# Substitutions in a nanobody designed against a ribosomal L7Ae family protein

The target was a ribosomal L7Ae/L30e/S12e/Gadd45 family protein from Eubacteriales.

Target sequence: MQKNKLLSMLGIAKRAGALSMGHDAAVNSLFSKKAEAIVLACDVSQRAERDMRILAEKHGSGVCVFRADITMEEIFLACGYKAGILAVCNPEFSKKIISLINE

Starting nanobody, numbered sequentially along the chain: QVQLQESGGGLVQAGDSLRLSCTTSGSISRFATLGWFRQAPGEEREFGASISWFGSTYYADSVKGRFTISRDNAKNTVYLQMNSLKAEDTAVYYCAASYAYSPSIEKYVAYWGQGTQVTVSS

Computed backbone of the complex, before any changes:
Amino acid sequence: MQKNKLLSMLGIAKRAGALSMGHDAAVNSLFSKKAEAIVLACDVSQRAERDMRILAEKHGSGVCVFRADITMEEIFLACGYKAGILAVCNPEFSKKIISLINE
Amino acid sequence: QVQLQESGGGLVQAGDSLRLSCTTSGSISRFATLGWFRQAPGEEREFGASISWFGSTYYADSVKGRFTISRDNAKNTVYLQMNSLKAEDTAVYYCAASYAYSPSIEKYVAYWGQGTQVTVSS
Repeated sequence: MQKNKLLSMLGIAKRAGALSMGHDAAVNSLFSKKAEAIVLACDVSQRAERDMRILAEKHGSGVCVFRADITMEEIFLACGYKAGILAVCNPEFSKKIISLINE
Repeated sequence: QVQLQESGGGLVQAGDSLRLSCTTSGSISRFATLGWFRQAPGEEREFGASISWFGSTYYADSVKGRFTISRDNAKNTVYLQMNSLKAEDTAVYYCAASYAYSPSIEKYVAYWGQGTQVTVSS
């Protein structure tokens, strides 16, 4: 994982309006078919993680759920908003974010 | 950088058991999924088994009921217990770590091990 580049890209995606942050925003993005990927902070609760996996499977055909090695505090510092659940709502940002997670 | 190191491969007879181990250079708690893939000569690498961070396990149909995946978080190790081995199980076995909860999708593997050879003679 390219952690610093990932956090920087999340900040850029947030400013570009391509990042839905928090449980309700991510759920809305799945139902509206805007979510391309779900990213979970490594310190989310087991319940939050399970709920998002189930919802993405049921309503987000083809949406993959990632557990990134980033904390909610690190997300806050990069994006200006603290959340453990992120939906990436843009195909090009999604490809780049997934690449940075897996590099 | 995370390094994965497999051990426990070797030459065995059909019907035998082997236990593979994969040790990580860091905490395995940082991954969503840990697993094993295998590649037989002349074939593409295929999914074998995986275990999620919260303990869910998944198996390819070809190994279900014979192979068991497990992990020991304190030792940063994932295991593959292989029972009732067949000649068809001959392959290089690769440990894999992923940040994705899609354990059978090779394209989301973040780190691969070097591989360990398992050879099952009839």

Every structure and binding outcome described here was predicted by computation, not measured.

Trial 1. The starting design received R30→K in CDR1 and Y101→W in CDR3, and computed binding fell sharply. R30 had formed a salt bridge with target D69. Y101 had rested against target E49, R53, V65 and R67, hydrogen bonding to E49 and pairing backbones with V65. The variant could not be placed reliably on the target, so there were no trustworthy contacts to show which substitution was responsible.

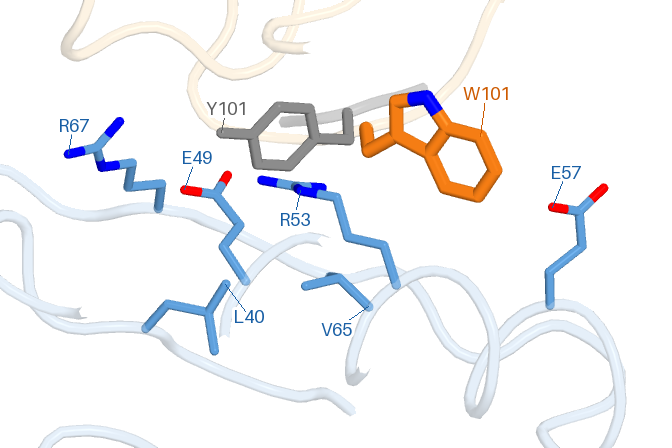
Y101→W is shown with the old side chain in gray, the new one in orange, and target residues including E49, R53 and V65 in blue. The close-ups each come from a single predicted structure, whose polar contacts are dashed; a bond that most other predictions lack is treated as absent in the text.

Trial 2. Pairing Y99→L with Y101→W, both in CDR3, was computed to be strongly unfavorable. Y99 had lain against target M1, R67 and I101, with its backbone hydrogen bonded to that of R67. Again no dependable complex emerged. The recurrence of W101 suggested that its larger ring fitted poorly, although it was not tested alone.

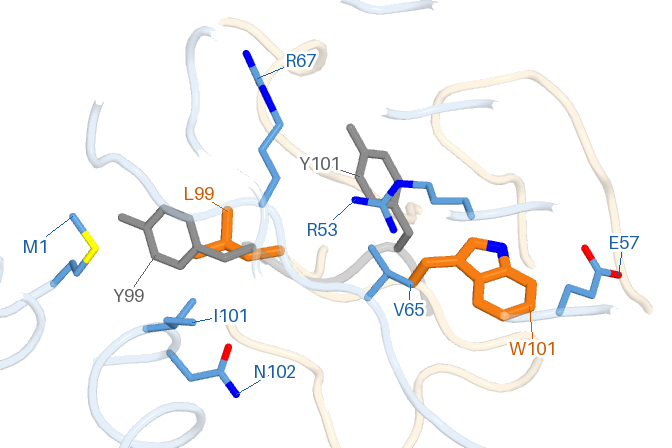
Y99→L and Y101→W are shown near target M1, R53, V65, R67 and I101.

Trial 3. With R30→H and Y101→F, computed binding went far down. Histidine, being mostly neutral, was an unlikely replacement for arginine opposite target D69, and phenylalanine lacked the hydroxyl that tyrosine offered to target E49. Either loss could have mattered, but the modelled complex was too uncertain to tell.

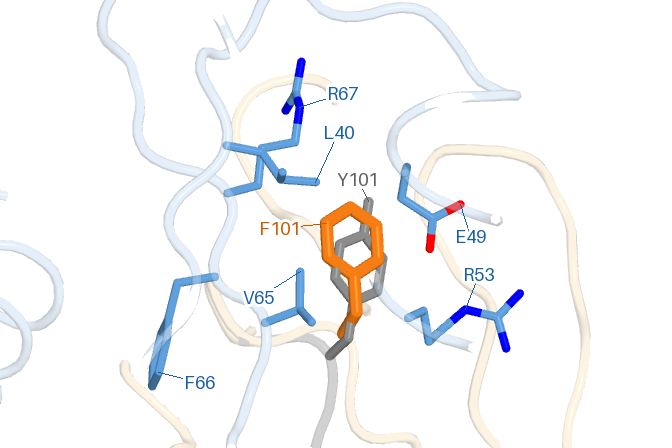
Y101→F is shown among target E49, R53, V65 and R67.

Trial 4. The neighboring CDR3 substitutions Y101→F and S102→M were computed to be very unfavorable. F101 kept the tyrosine's packing and its backbone bond to target V65, but lost the hydrogen bond to target E49. S102 had grazed target C64, whereas M102 made no consistent contact. The missing hydroxyl was one plausible cause, and a disturbance of the loop by methionine was another.

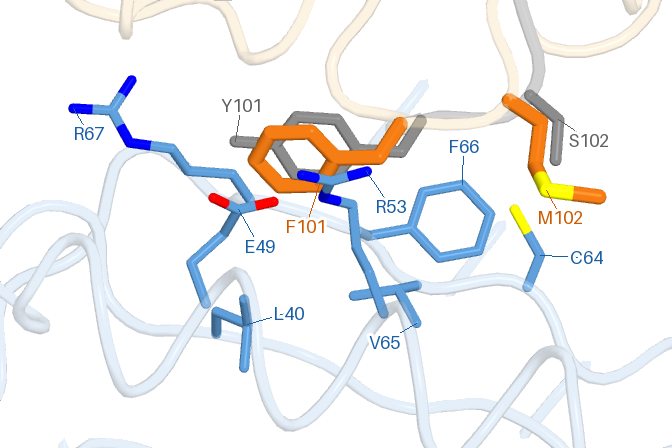
Y101→F and S102→M are shown beside target E49, R53, C64 and V65.

Trial 5. F31→N in CDR1 and Y111→R in CDR3 left computed binding about unchanged, and the starting design was retained. F31 had made a backbone hydrogen bond to target R67, while the polar N31 bonded to both R67 and D69. Position 111 switched its hydrogen bond from the backbone of target M1 to that of N102. Elsewhere CDR3 gained some packing, but binder S29 lost its bond to target R67 and binder R30 lost its salt bridge. Gains and losses appeared to cancel.

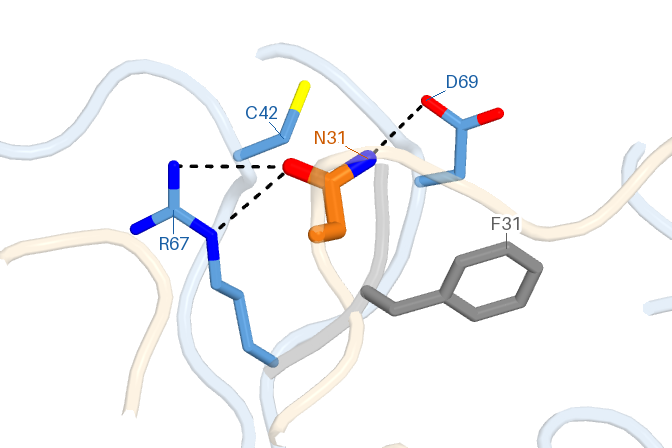
F31→N is shown with target C42, R67 and D69.

Trial 6. W53→H and F54→L, both in CDR2, raised computed binding, making this the best design so far. W53 had only leaned on target R67. H53 kept that contact and added hydrogen bonds to target E49 and R67, consistent with a ring able to both donate and accept them. L54 preserved the packing against target Q46 and E49 and also reached R50. The smaller side chains seemed to suit this charged, largely helical patch, even though binder F31 lost its backbone bond to target R67. Their separate contributions were unknown.

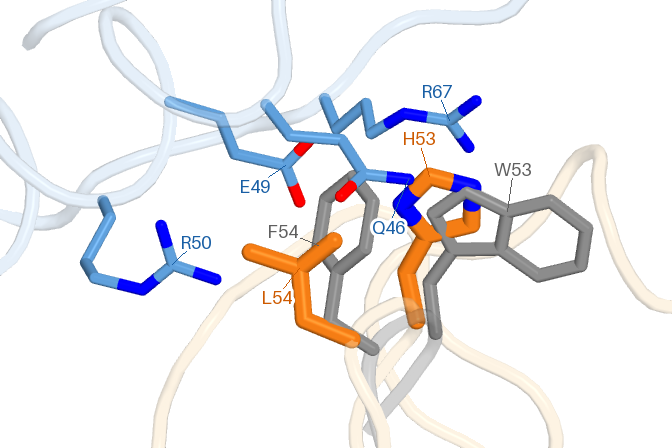
W53→H and F54→L are shown against target Q46, E49, R50 and R67.

Trial 7. Adding Y108→R and A110→I in CDR3 to that design sent computed binding steeply down. Y108 had covered a hydrophobic patch formed by target C64, F66 and I98. R108 retained only C64 and hydrogen bonded to the backbone of target G62, and the nanobody sat differently on the target. Position 110 merely brushed target N102 before and after, so replacing the aromatic ring with a charge was the likelier cause.

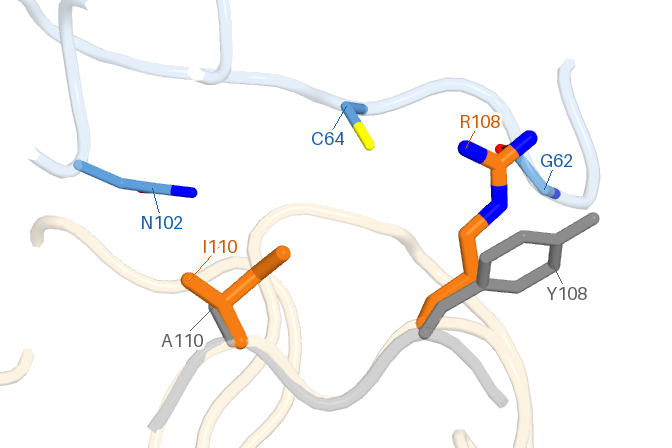
Y108→R and A110→I are shown on superimposed binders near target G62, C64 and N102.

Trial 8. S29→F in CDR1, together with the reversion H53→W, was computed to be highly unfavorable. The backbone of S29 had bonded to target R67, and H53 to target E49 and R67. No reliable arrangement was found for the variant. Because W53 had been compatible with a defined interface in the starting design, the bulky F29, or the combination, probably contributed.

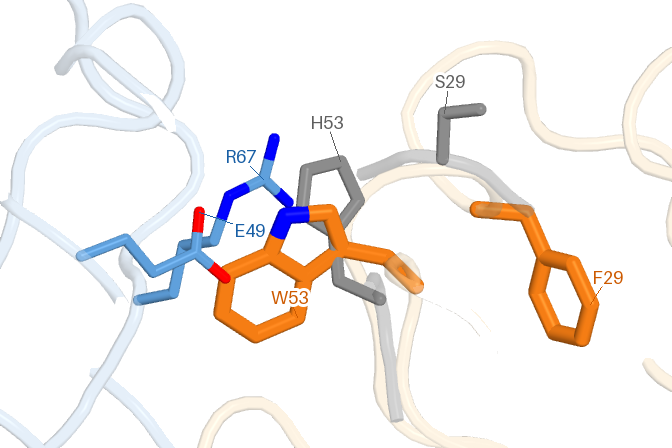
S29→F and H53→W are overlaid on the earlier design's complex beside target E49 and R67.

Trial 9. H53→D and Y101→I were computed to be roughly neutral and were not carried forward. D53 formed a salt bridge with target R67 but sat near the like charge of target E49. I101 kept the tyrosine's packing and backbone pairing without its hydrogen bond to E49, and binder F31 regained its bond to target R67. Tyrosine at 101 was therefore not indispensable, although the new contacts may have masked a cost.

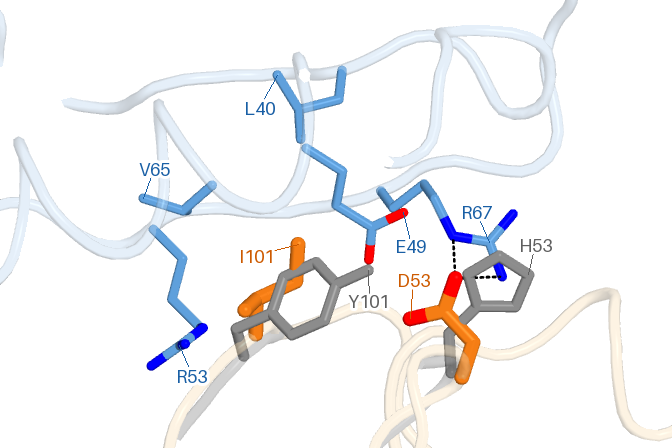
H53→D and Y101→I are shown among target E49, R53, V65 and R67.

Trial 10. When CDR2 received H53→Y and L54→F, computed binding went down. Y53 still hydrogen bonded to target R67 but not to E49, and F54 touched target Q46 and E49 without reaching R50. Much of what trial 6 had added was undone, supporting the inference that this pair of positions preferred smaller side chains.

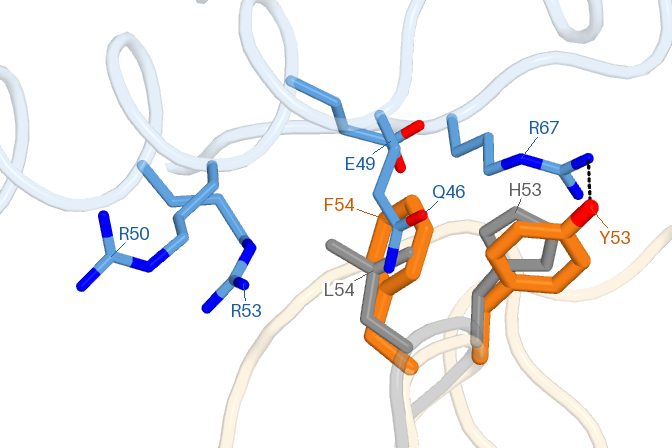
H53→Y and L54→F are shown facing target Q46, E49, R50 and R67.

Trial 11. S56→D in CDR2 and I105→L in CDR3 were computed to be favorable, and both joined the best design so far. S56 had scarcely reached target R53, whereas the negatively charged D56 formed salt bridges with target R50 and R53, which lay about a helical turn apart. Position 105 made no lasting target contact in either form, so the aspartate was the more probable source of the gain. That gain came despite the loss of the hydrogen bond between binder H53 and target E49.

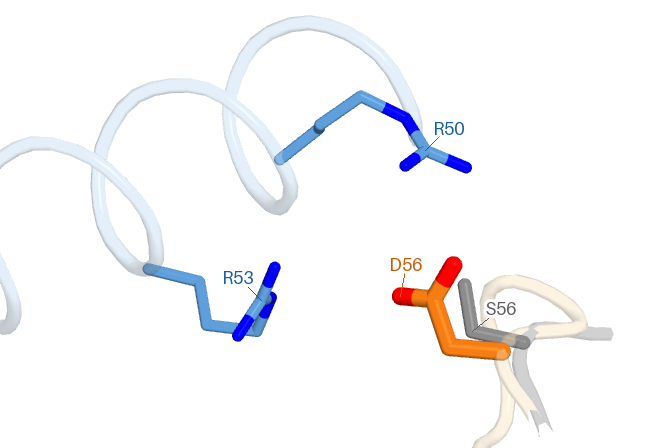
S56→D is shown with target R50 and R53.

Trial 12. After S29→D in CDR1 and A100→L in CDR3, computed binding dropped greatly. S29 had used its backbone to bond to target R67. A100 had nestled against target F66, between the binder tyrosines that paired with the target's strand. Leucine may have been too large there, or aspartate may have unsettled CDR1, but the variant's placement was too doubtful to decide.

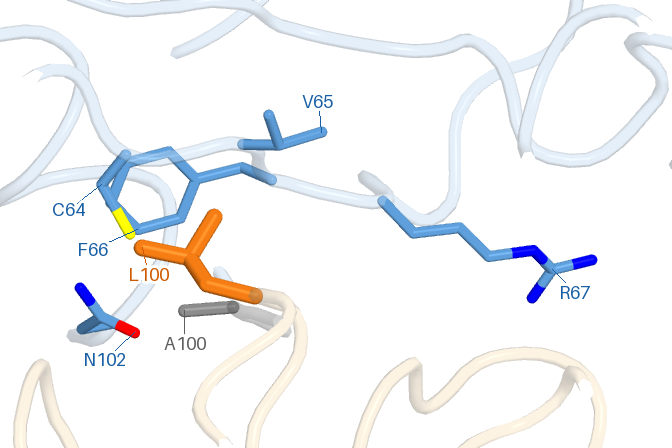
A100→L is overlaid on the earlier design's complex near target C64, V65, F66 and R67.

Trial 13. The combination of L54→A and Y101→D was computed to be unfavorable. L54 had spanned target Q46, E49 and R50, while the short A54 only skimmed Q46. D101 gained a salt bridge with target R53, but exchanged the hydrogen bond to target E49 for a close approach of like charges. Lost packing and repulsion probably outweighed both that bridge and the new contacts made by binder F31 and H53.

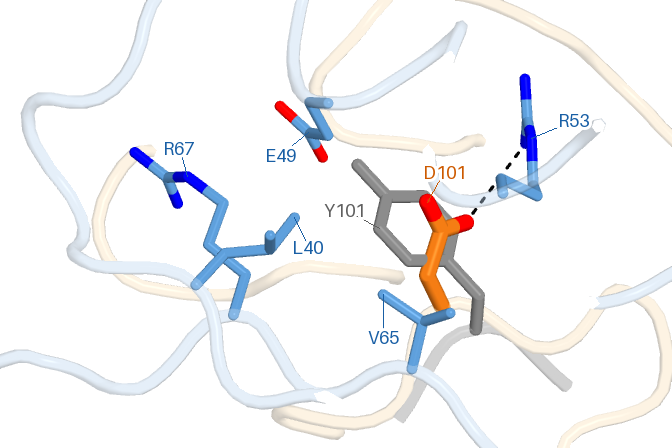
Y101→D is shown among target L40, E49, R53, V65 and R67.

Trial 14. H53→Y with Y101→W lowered computed binding. Y53 stayed against target R67 but lacked the histidine's hydrogen bond to it. W101 kept the contact with target R53 and the backbone bond to V65, yet lost the hydrogen bond to E49 and the packing on E49 and V65. At both positions, a larger ring made less complete contact.

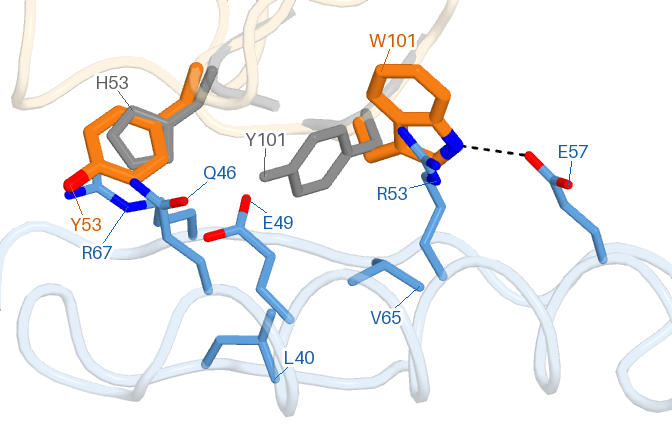
H53→Y and Y101→W are shown near target Q46, E49, R53, V65 and R67.

Trial 15. With L54→Y and D56→N in CDR2, computed binding declined. Y54 lost the leucine's contacts with target R50. N56, similar to aspartate in shape but uncharged, gave up the salt bridges to target R50 and R53. Extra packing by binder R30 and Y101 did not compensate. This fitted a role for negative charge at 56, though the ring at 54 may have shared the cost.

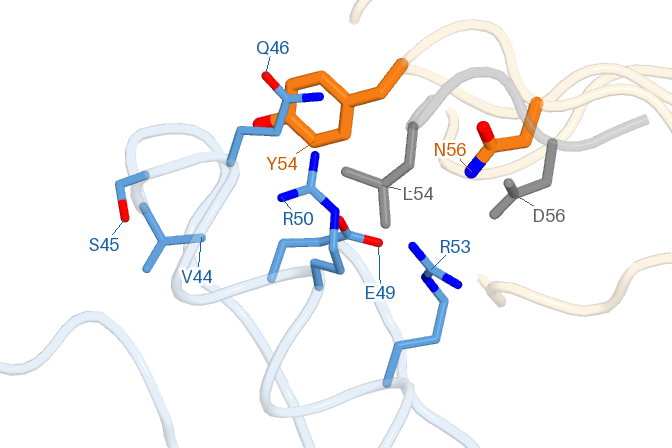
L54→Y and D56→N are shown beside target Q46, E49, R50 and R53.

Trial 16. S29→T in CDR1 and S102→P in CDR3 sent computed binding up, and both entered the best design so far. T29 made the same backbone bond to target R67 as serine had, and position 102 had no stable target contact before or after, so their own contacts did not explain the gain. Elsewhere, binder F31 recovered its bond to target R67, and binder H53 hydrogen bonded to and pressed against target E49. Branched threonine or rigid proline may have steadied the loops.

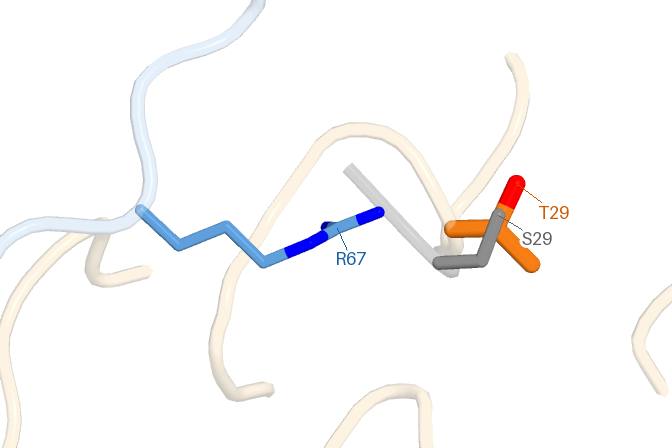
S29→T is shown next to target R67.

Trial 17. D56→H and Y101→D were computed to be strongly unfavorable. H56 lost the salt bridges to target R50 and R53. D101 formed its own bridge to R53 but no longer bonded to or packed against target E49, and nearby CDR3 contacts shifted. An acid at 101 apparently could not replace the combination of an acid at 56 and a tyrosine at 101.

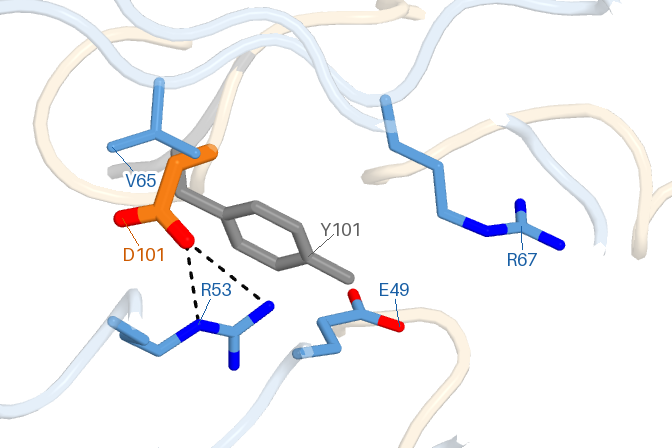
Y101→D is shown with target E49, R53, V65 and R67.

The best design overall came from trial 16 and carried S29→T, W53→H, F54→L, S56→D, S102→P and I105→L. Its computed binding was far above that of the starting design, and its interface was predicted with confidence.

Final sequence: QVQLQESGGGLVQAGDSLRLSCTTSGSITRFATLGWFRQAPGEEREFGASISHLGDTYYADSVKGRFTISRDNAKNTVYLQMNSLKAEDTAVYYCAASYAYPPSLEKYVAYWGQGTQVTVSS

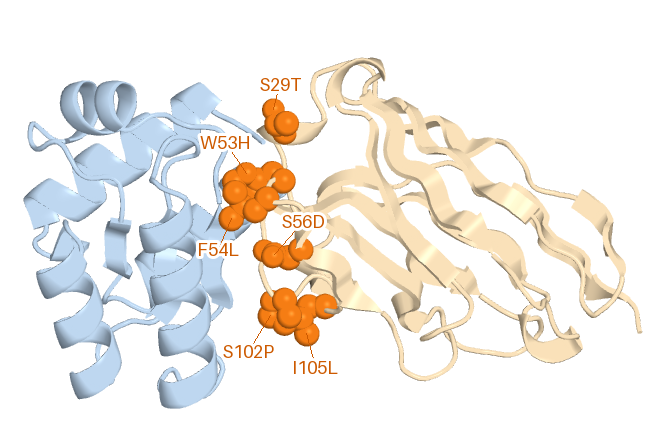
The whole final complex is shown with the target in pale blue, the binder in pale orange, and side chains that differ from the start as orange spheres.

For this target, the predictions favored a CDR3 that paired its backbone with target V65 and R67 through binder Y101 and Y99, kept a small A100 against target F66, and laid aromatic Y108 over target C64, F66 and I98. Tyrosine was the best-supported choice at 101, combining packing with a hydrogen bond to target E49, though isoleucine was tolerated alongside binder D53.

In CDR2, they favored a compact hydrogen bonding residue at 53 between target E49 and R67, a medium aliphatic one at 54 reaching target R50, and an acid at 56 facing target R50 and R53. CDR1 supplied backbone bonds to target R67 and a polar partner for target D69. Binder T29 and P102 were favored as a pair, perhaps for loop shape.

The predictions argued against large rings at binder positions 53 and 54, removing the charge at 56, phenylalanine, tryptophan or aspartate at 101, arginine at 108 and, less certainly, bulk or charge at 29 and bulk at 100. Because the substitutions always came in pairs, each single-position preference remained an inference.